The starting design is a 126-residue nanobody set against a mostly helical patch on a DUF86 domain-containing protein.

Target: MQRDRAYMLDIIEAAKLAVSYIENKRKEDFLNDIQCQDAVIRRLEIIGEAARRITDETMTAFPSLPWREMIGIRNIMIHEYNDVDLDIVFKTVQKDLPSLIKSLEEILK

Starting nanobody: DVQLVESGGGLVQAGGSLRLSCAASGFTFSDYPMYWGRQAPGKGREWVSGINSDGDYTAYASSVKGRFTISRDNAKNTLYLQMNNLKPEDTALYYCVKSEFTFEIYLLVGEGLDYWGQGTQVTVSS

A model of the two together, with the target as the first chain:
């Protein structure tokens, strides 16, 4: 329980960092910035790593959270890295992570 | 309950075109990425195309890229597949598919494809 809260805070922190890395960038800027790309991808991996360590008890208590999506994202980053469409990585950070952050913060109040 | 009803299939000669439609109900259509899948005779189910919830990102299997166009009308809760330059190997039962996953990254891998419609038959004669 306390450990799961720490993992959820790790997810929030990684998600906020990924959002911040692209906050004032156009997609074209992101596509031309390998350092930013690597940093974003690493934050997405951390989200998946932390989500995998959360217990079934916690996941059952909050079934509306996208647990399976969070857990699976690390494997996508590892297996598809050389062929991953960076357009969709940018879109994932821009569109999906703010919603995730909001949902997790609501639970941890 | 999730309901996905495909239409627009039929018999067409090679080189021809068809437009498939899928009427969706039982969920907030505009919140979810949507997909087309197909199953050729004697083969397993195959991902064909995906479109994000906003409709501004699309992905295609290599076998259909450049010939098929996925689109959606969120006001009508309808998904479309425009199929041009059809080939006999496109013969299959075509399915409208909803994913449980909403993260955009999953459009590339076609994962979480849990809800399939009844299908509409497309037959391409030589």
């Amino acid at each position: 329980m306390q450990r799961d809260r720490a993992y959820m805070l790790d997810i929030i922190e990684a998600a906020k960092l990924a959002v911040s890395y692209i906050e004032n960038k156009r997609k074209e800027d992101f596509l031309n910035d390998i350092q930013c790309q690597d940093a974003v991808i690493r934050r997405l991996e951390i989200i998946g790593e932390a989500a995998r360590r959360i217990t079934d008890e916690t996941m059952t208590a909050f079934p509306s959270l996208p647990w399976r999506e969070m857990i699976g994202i690390r494997n996508i980053m590892i297996h598809e890295y050389n062929d991953v469409d960076l357009d969709i990585v940018f879109k994932t950070v821009q569109k999906d992570l703010p919603s995730l952050i909001k949902s997790l913060e609501e639970i941890l109040k | 309950d999730v309901q996905l009803v495909e239409s627009g299939g039929g018999l067409v000669q090679a080189g021809g075109s068809l437009r498939l439609s899928c009427a969706a109900s039982g969920f907030t259509f505009s919140d979810y990425p949507m997909y087309w899948g197909r199953q050729a005779p004697g083969k397993g189910r195959e991902w064909v195309s995906g479109i994000n919830s906003d409709g501004d990102y699309t992905a295609y299997a290599s076998s259909v890229k450049g010939r098929f166009t996925i689109s959606r009308d969120n006001a009508k809760n309808t998904l479309y597949l425009q199929m041009n330059n059809l080939k006999p190997e496109d013969t299959a039962l075509y399915y409208c598919v909803k994913s449980e996953f909403t993260f955009e990254i999953y459009l590339l891998v076609g994962e979480g494809l849990d809800y399939w419609g009844q299908g509409t038959q497309v037959t391409v004669s030589s």

Numbering runs sequentially along each chain, without an antibody scheme. The binder's CDR3 loop supplies most of the contact, with Ile105 lying against target Ile73, Ile76, Met77, Val89 and Thr92. In CDR2, Asp54 and Asp56 form salt bridges with target Lys95 and Lys91. All structures and substitution effects here are computed, not measured.

## Variant 1: position 56

The predicted affinity of p.Asp56Leu comes out about even with the start. Leucine gives up the salt bridge to target Lys91 and finds no steady partner. Binder Ser53 and Tyr57 also lose contacts, though Tyr57 gains packing against Lys91, perhaps compensating. The start remains the current lead.

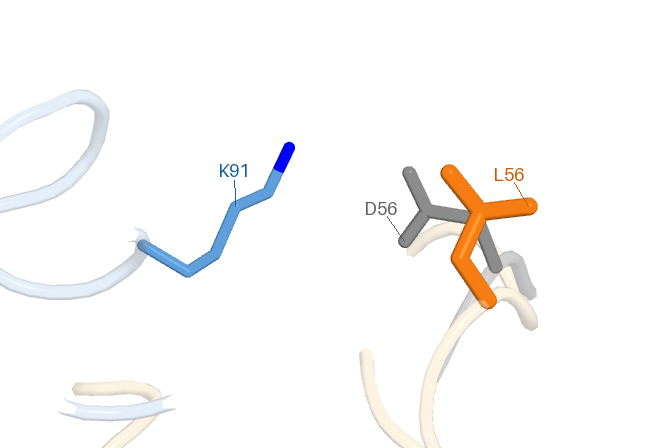
p.Asp56Leu near target Lys91, with the old side chain gray, the new one orange and target residues blue. These views use one predicted model apiece and draw its polar contacts as dashes; some don't hold up in repeat predictions, and the text doesn't count them.

## Variant 2: position 109

The model says p.Val109Leu weakens the interface. Both side chains rest against target Ile76 and Glu80 from CDR3, so the contacts do not explain the loss. Valine stays.

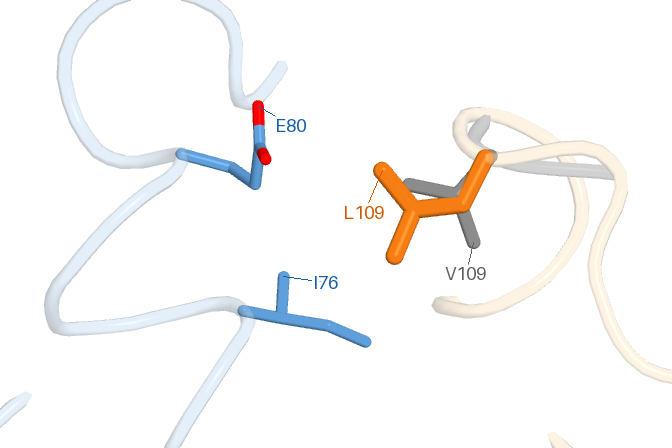
p.Val109Leu with target Ile76 and Glu80.

## Variant 3: positions 53, 102 and 103

Following p.Ser53Pro + p.Thr102Tyr + p.Phe103Ile, predicted binding drops sharply, and the nanobody cannot be placed reliably. In the current lead, Ser53 hydrogen-bonds to target Lys95, while the backbones of Thr102 and Phe103 bond to target Glu69. Proline removes a hydroxyl, and the other substitutions may distort CDR3. None is kept.

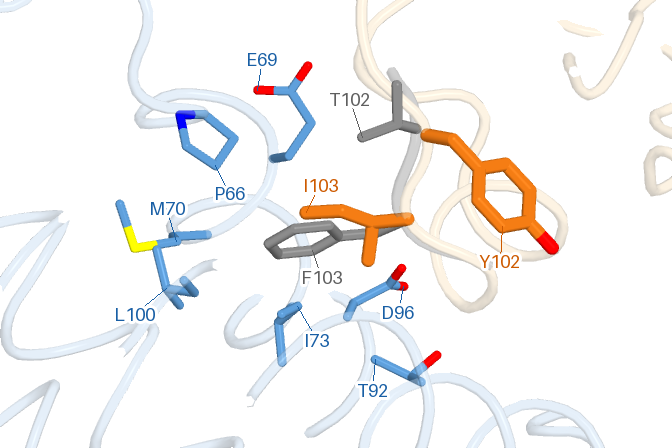
p.Phe103Ile and p.Thr102Tyr near target Pro66, Glu69 and Asp96.

## Variant 4: positions 57, 58 and 103

Modelling p.Tyr57Gly + p.Thr58Lys + p.Phe103Tyr suggests better binding. Gly57 only grazes the target Asp85 and Ile88 that tyrosine covered, but the backbone at position 58, previously unengaged, now bonds to Asp85. Tyr103 loses its Glu69 contacts, keeps its ring against target Pro66 and Asp96, and hydrogen-bonds to the Ser64 backbone, a natural use for the added hydroxyl.

The pose also shifts. Binder Asp56 trades target Lys91 for Lys27, and the backbones of binder Asp31 and Thr102 now bond to target Lys95. No single substitution can take the credit, and all three enter the current lead.

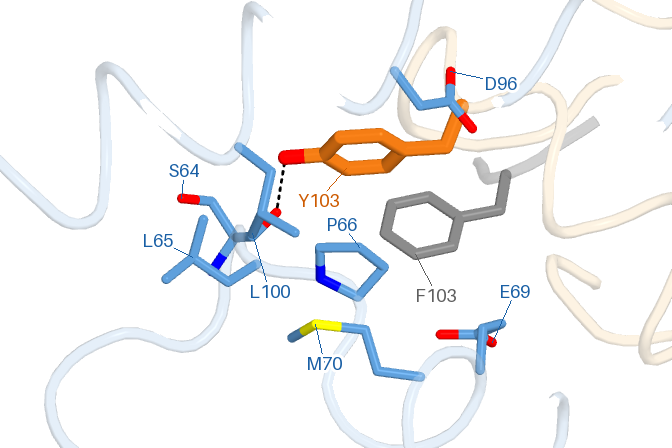
p.Phe103Tyr with target Ser64, Pro66 and Asp96.

## Variant 5: positions 102, 105 and 107

The expected affinity of p.Thr102Ile + p.Ile105His + p.Leu107Ile falls far behind the current lead, with no dependable binding position. Binder Ile105 sits against target Glu69, Ile73 and Thr92, and Leu107 against Ile88. A polar histidine may suit that partly hydrophobic surface poorly, although the two new isoleucines could also matter. The set is dropped.

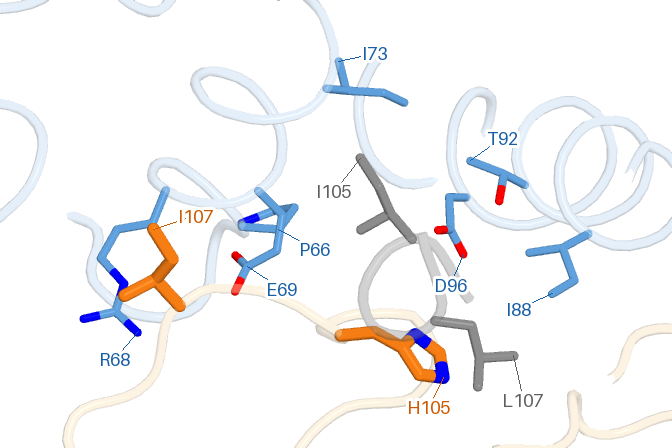
p.Ile105His and p.Leu107Ile overlaid on the earlier pose, near target Ile73, Ile88 and Thr92.

## Variant 6: position 56 again

This time the model says p.Asp56Leu strengthens the interface. In the shifted pose, aspartate pairs with target Lys27 but also lies near the negative Asp87. Leucine gives up the salt bridge while still touching Lys27, and binder Asn52 gains packing against target Ile88 and Lys91. Relief of charge repulsion plausibly explains why a previously neutral substitution now helps. Leu56 joins the current lead.

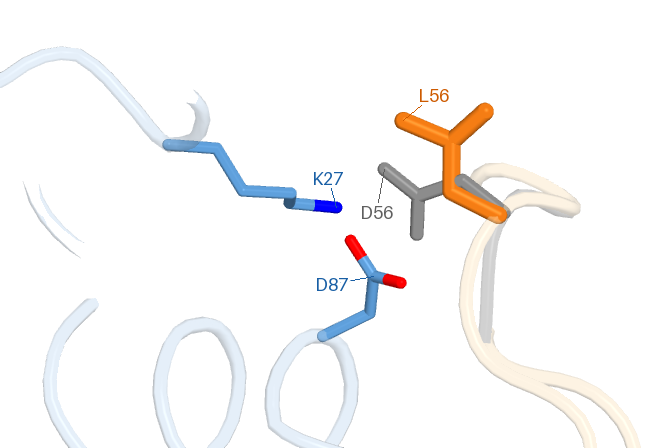
p.Asp56Leu with target Lys27 and Asp87.

## Variant 7: positions 53, 101 and 109

With p.Ser53Tyr + p.Phe101Leu + p.Val109Asp, predicted binding is greatly reduced and the placement becomes uncertain. In the current lead, Ser53 only brushes the target, Phe101 rests on target Ser64, and Val109 covers target Glu69, Gly72 and Ile73. Aspartate would bring a negative charge beside Glu69, one possible reason for the loss. Nothing carries forward.

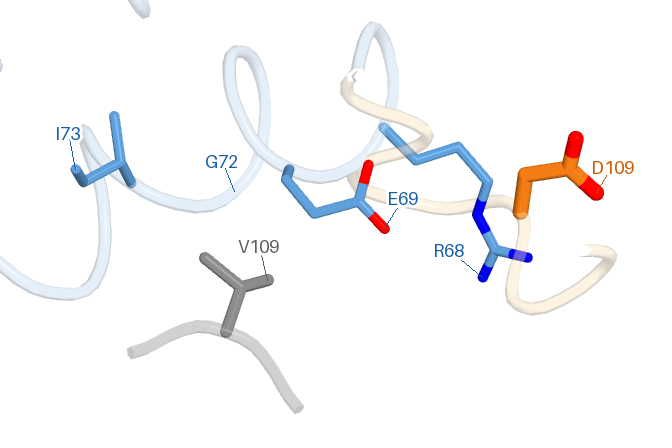
p.Val109Asp overlaid on the earlier pose, near target Glu69, Gly72 and Ile73.

## Variant 8: positions 56, 102 and 108

Calculations on p.Leu56Phe + p.Thr102Ile + p.Leu108Thr suggest much poorer binding, without a trustworthy arrangement of the chains. Binder Leu108 nestles among target Ile73, Ile88 and Val89, a hydrophobic cluster that a shorter, polar threonine would probably fill less well. The substitutions facing target Lys27 and Lys95 may contribute too. The current lead stands.

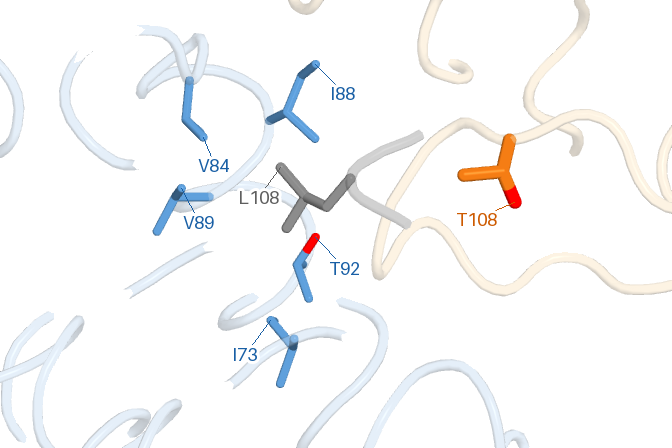
p.Leu108Thr overlaid on the earlier pose, near target Ile73, Ile88 and Val89.

## Variant 9: positions 101, 102 and 108

In predicted affinity, p.Phe101Ala + p.Thr102Val + p.Leu108Gly trails the current lead by a wide margin, and its docking is unresolved. It removes the ring resting on target Ser64, the threonine hydroxyl at position 102, and the whole side chain facing target Ile73, Ile88 and Val89. Lost packing is a likely cause, and the variant is discarded.

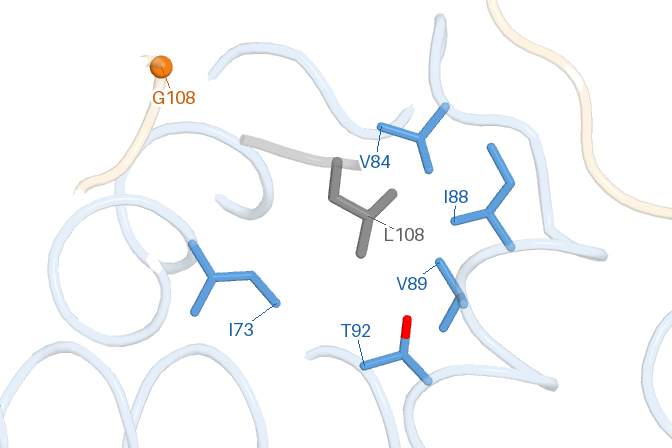
p.Leu108Gly overlaid on the earlier pose, near target Ile73, Ile88 and Val89.

## Variant 10: positions 59, 104 and 108

The model says p.Ala59Glu + p.Glu104His + p.Leu108Met greatly weakens the interface, leaving its geometry in doubt. Histidine cannot reproduce binder Glu104's salt bridge to target Lys95. Meanwhile Glu59 puts a charge where alanine skims target Ile88, and methionine reshapes the hydrophobic contact at position 108. Any of these could matter, and none is retained.

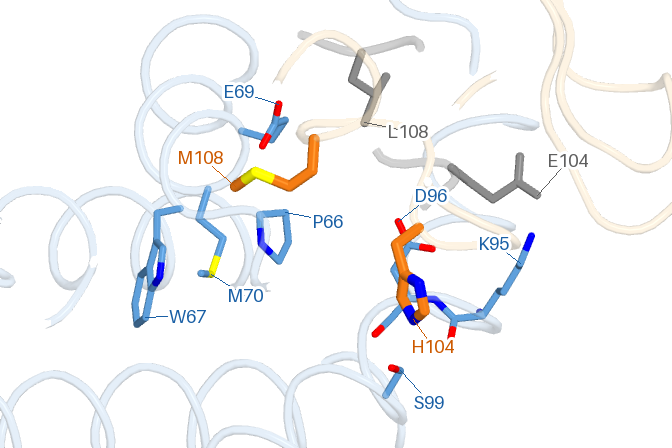
p.Leu108Met and p.Glu104His overlaid on the earlier pose, with target Glu69, Lys95 and Asp96.

## Variant 11: positions 52, 54 and 105

After p.Asn52Asp + p.Asp54Glu + p.Ile105Tyr, computed binding falls steeply, and no convincing complex emerges. Binder Asn52 and Asp54 both meet target Lys91, so the substitutions alter charge and reach around one lysine. Tyrosine may also be too bulky for Ile105's place against target Ile73 and Thr92. The current lead is unchanged.

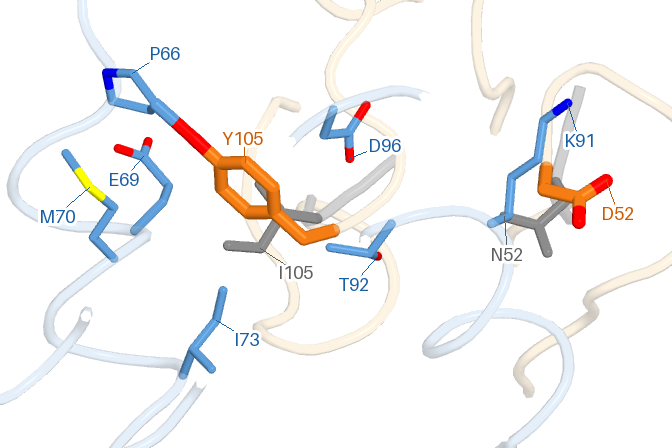
p.Ile105Tyr and p.Asn52Asp near target Ile73, Lys91 and Thr92.

## Variant 12: position 54

Modelling p.Asp54Glu alone suggests far poorer binding. The salt bridge to target Lys91 survives, and binder Ile105 even gains contact with target Pro66, but binder Asn52 loses its packing against Ile88 and Lys91. The extra methylene may nudge CDR2 out of its close fit, which could also have contributed in the previous variant. Aspartate stays.

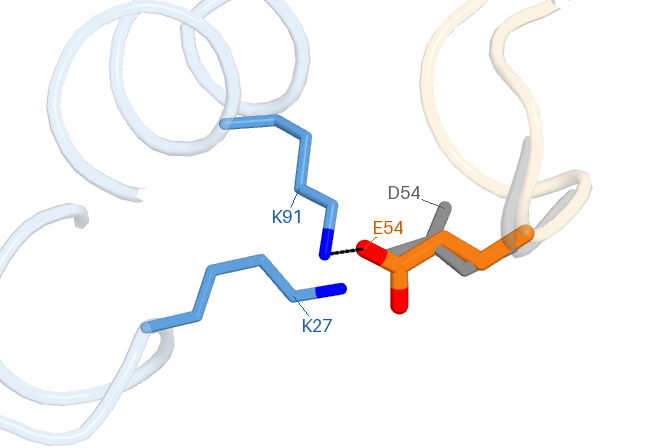
p.Asp54Glu with target Lys27 and Lys91.

## Variant 13: positions 31, 52 and 111

The predicted affinity of p.Asp31Tyr + p.Asn52Thr + p.Glu111Asp comes out ahead of the current lead. Tyr31, in CDR1, keeps the backbone bond to target Lys95, and Thr52 keeps the packing against Ile88 and Lys91. Asp111, in CDR3, loses a salt bridge to target Arg68 and remains near the like-charged Glu69. Threonine's methyl may suit Ile88, but the contacts do not account for the gain. All three enter the current lead.

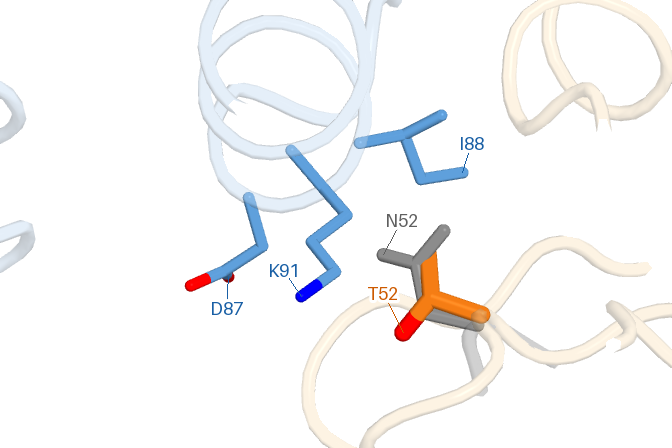
p.Asn52Thr with target Asp87, Ile88 and Lys91.

## Variant 14: positions 56, 105 and 108

The model says p.Leu56Asn + p.Ile105Val + p.Leu108Ala weakens the interface considerably. Val105 preserves isoleucine's contacts, but Asn56 hardly reaches target Lys27, and Ala108 touches Ile76 instead of the Ile73, Ile88 and Val89 cluster. Binder Val109 and Asp111 lose packing too. Reduced hydrophobic coverage is a reasonable explanation, and the set is dropped.

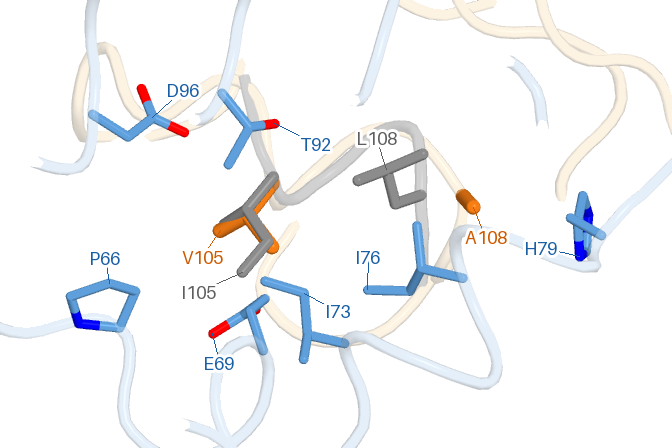
p.Ile105Val and p.Leu108Ala near target Ile73, Ile76 and Thr92.

## Variant 15: positions 52, 53 and 107

Following p.Thr52Ala + p.Ser53Met + p.Leu107Gly, expected binding is much lower, and the nanobody's position is unclear. Binder Thr52 and Leu107 both lean on target Ile88, so shrinking them may uncover it. Methionine also adds bulk near target Lys91 and Lys95. None carries forward.

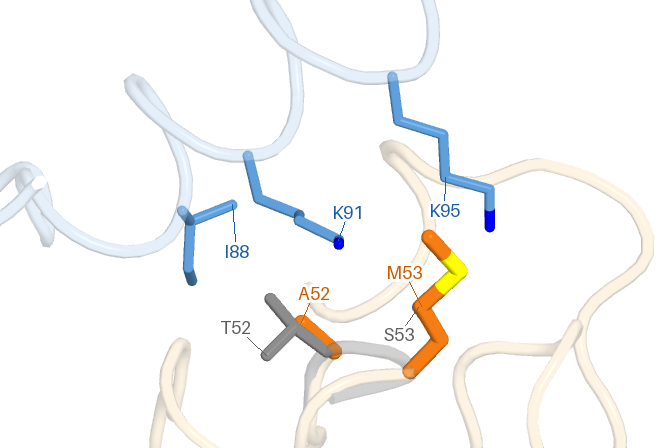
p.Ser53Met and p.Thr52Ala overlaid on the earlier pose, near target Ile88, Lys91 and Lys95.

## Variant 16: positions 102, 106 and 109

Calculations on p.Thr102Asp + p.Tyr106Lys + p.Val109Tyr suggest poorer binding, despite several new contacts. Asp102 adds packing against target Lys95, Lys106 forms a salt bridge with Glu69, and binder Ile105 reaches Pro66 and Met70. Tyr109 gains target Arg68 and Ile76 but leaves Ile73, while binder Asp111 moves off Glu69. The contacts offer no clear cause, and the current lead stands.

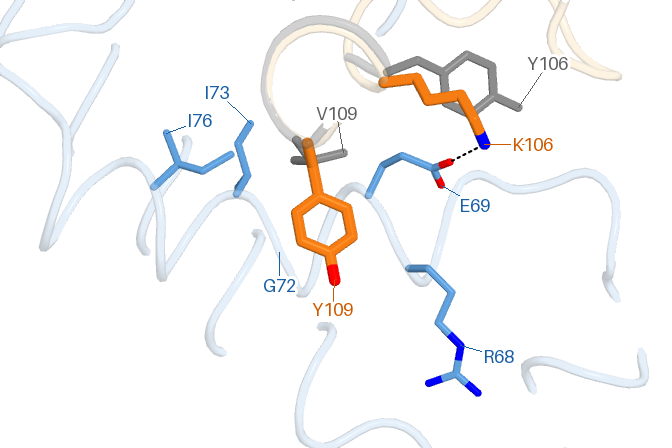
p.Val109Tyr and p.Tyr106Lys with target Arg68, Glu69, Gly72, Ile73 and Ile76.

## The resulting design

The best design is variant 13, carrying p.Asp31Tyr + p.Asn52Thr + p.Asp56Leu + p.Tyr57Gly + p.Thr58Lys + p.Phe103Tyr + p.Glu111Asp. It is predicted to bind far better than the start, with a confidently modelled interface.

Final nanobody: DVQLVESGGGLVQAGGSLRLSCAASGFTFSYYPMYWGRQAPGKGREWVSGITSDGLGKAYASSVKGRFTISRDNAKNTLYLQMNNLKPEDTALYYCVKSEFTYEIYLLVGDGLDYWGQGTQVTVSS

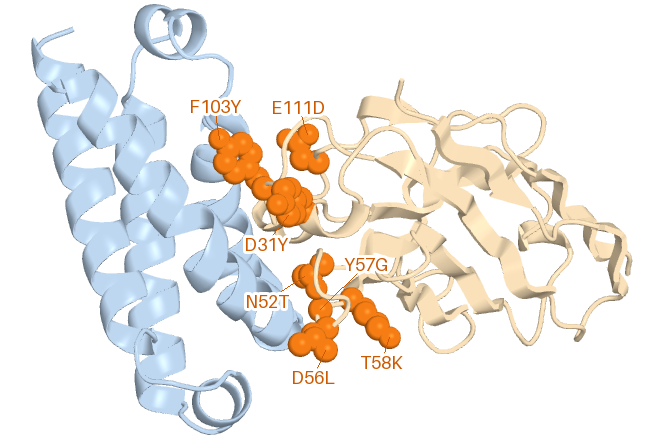
The final complex, with the target pale blue, the binder pale orange and side chains that differ from the start as orange spheres.

## What this target wants

The predictions favor a CDR3 that covers target Ile73, Ile88, Val89 and Thr92 with aliphatic side chains: Ile105, Leu107, Leu108 and Val109. Alongside them, binder Tyr103 rests on target Pro66 and bonds to the Ser64 backbone. Backbone bonds from binder positions 31, 58, 102, 104 and 105 tie into target Asp85, Lys95 and Asp96.

Acidic side chains suit the target's lysines, with Glu104 facing Lys95 and Asp54 facing Lys91, where the shorter aspartate is strongly preferred. In the final pose, the predictions favor leucine over aspartate at binder position 56, near target Asp87, and the compact Thr52 sits against Ile88.

The clearest changes to avoid are lengthening Asp54 and, in the starting pose, enlarging Val109 to leucine. Every variant replacing Thr102, Ile105 or Leu108 also loses predicted affinity, though always with other substitutions, so their individual importance remains an inference.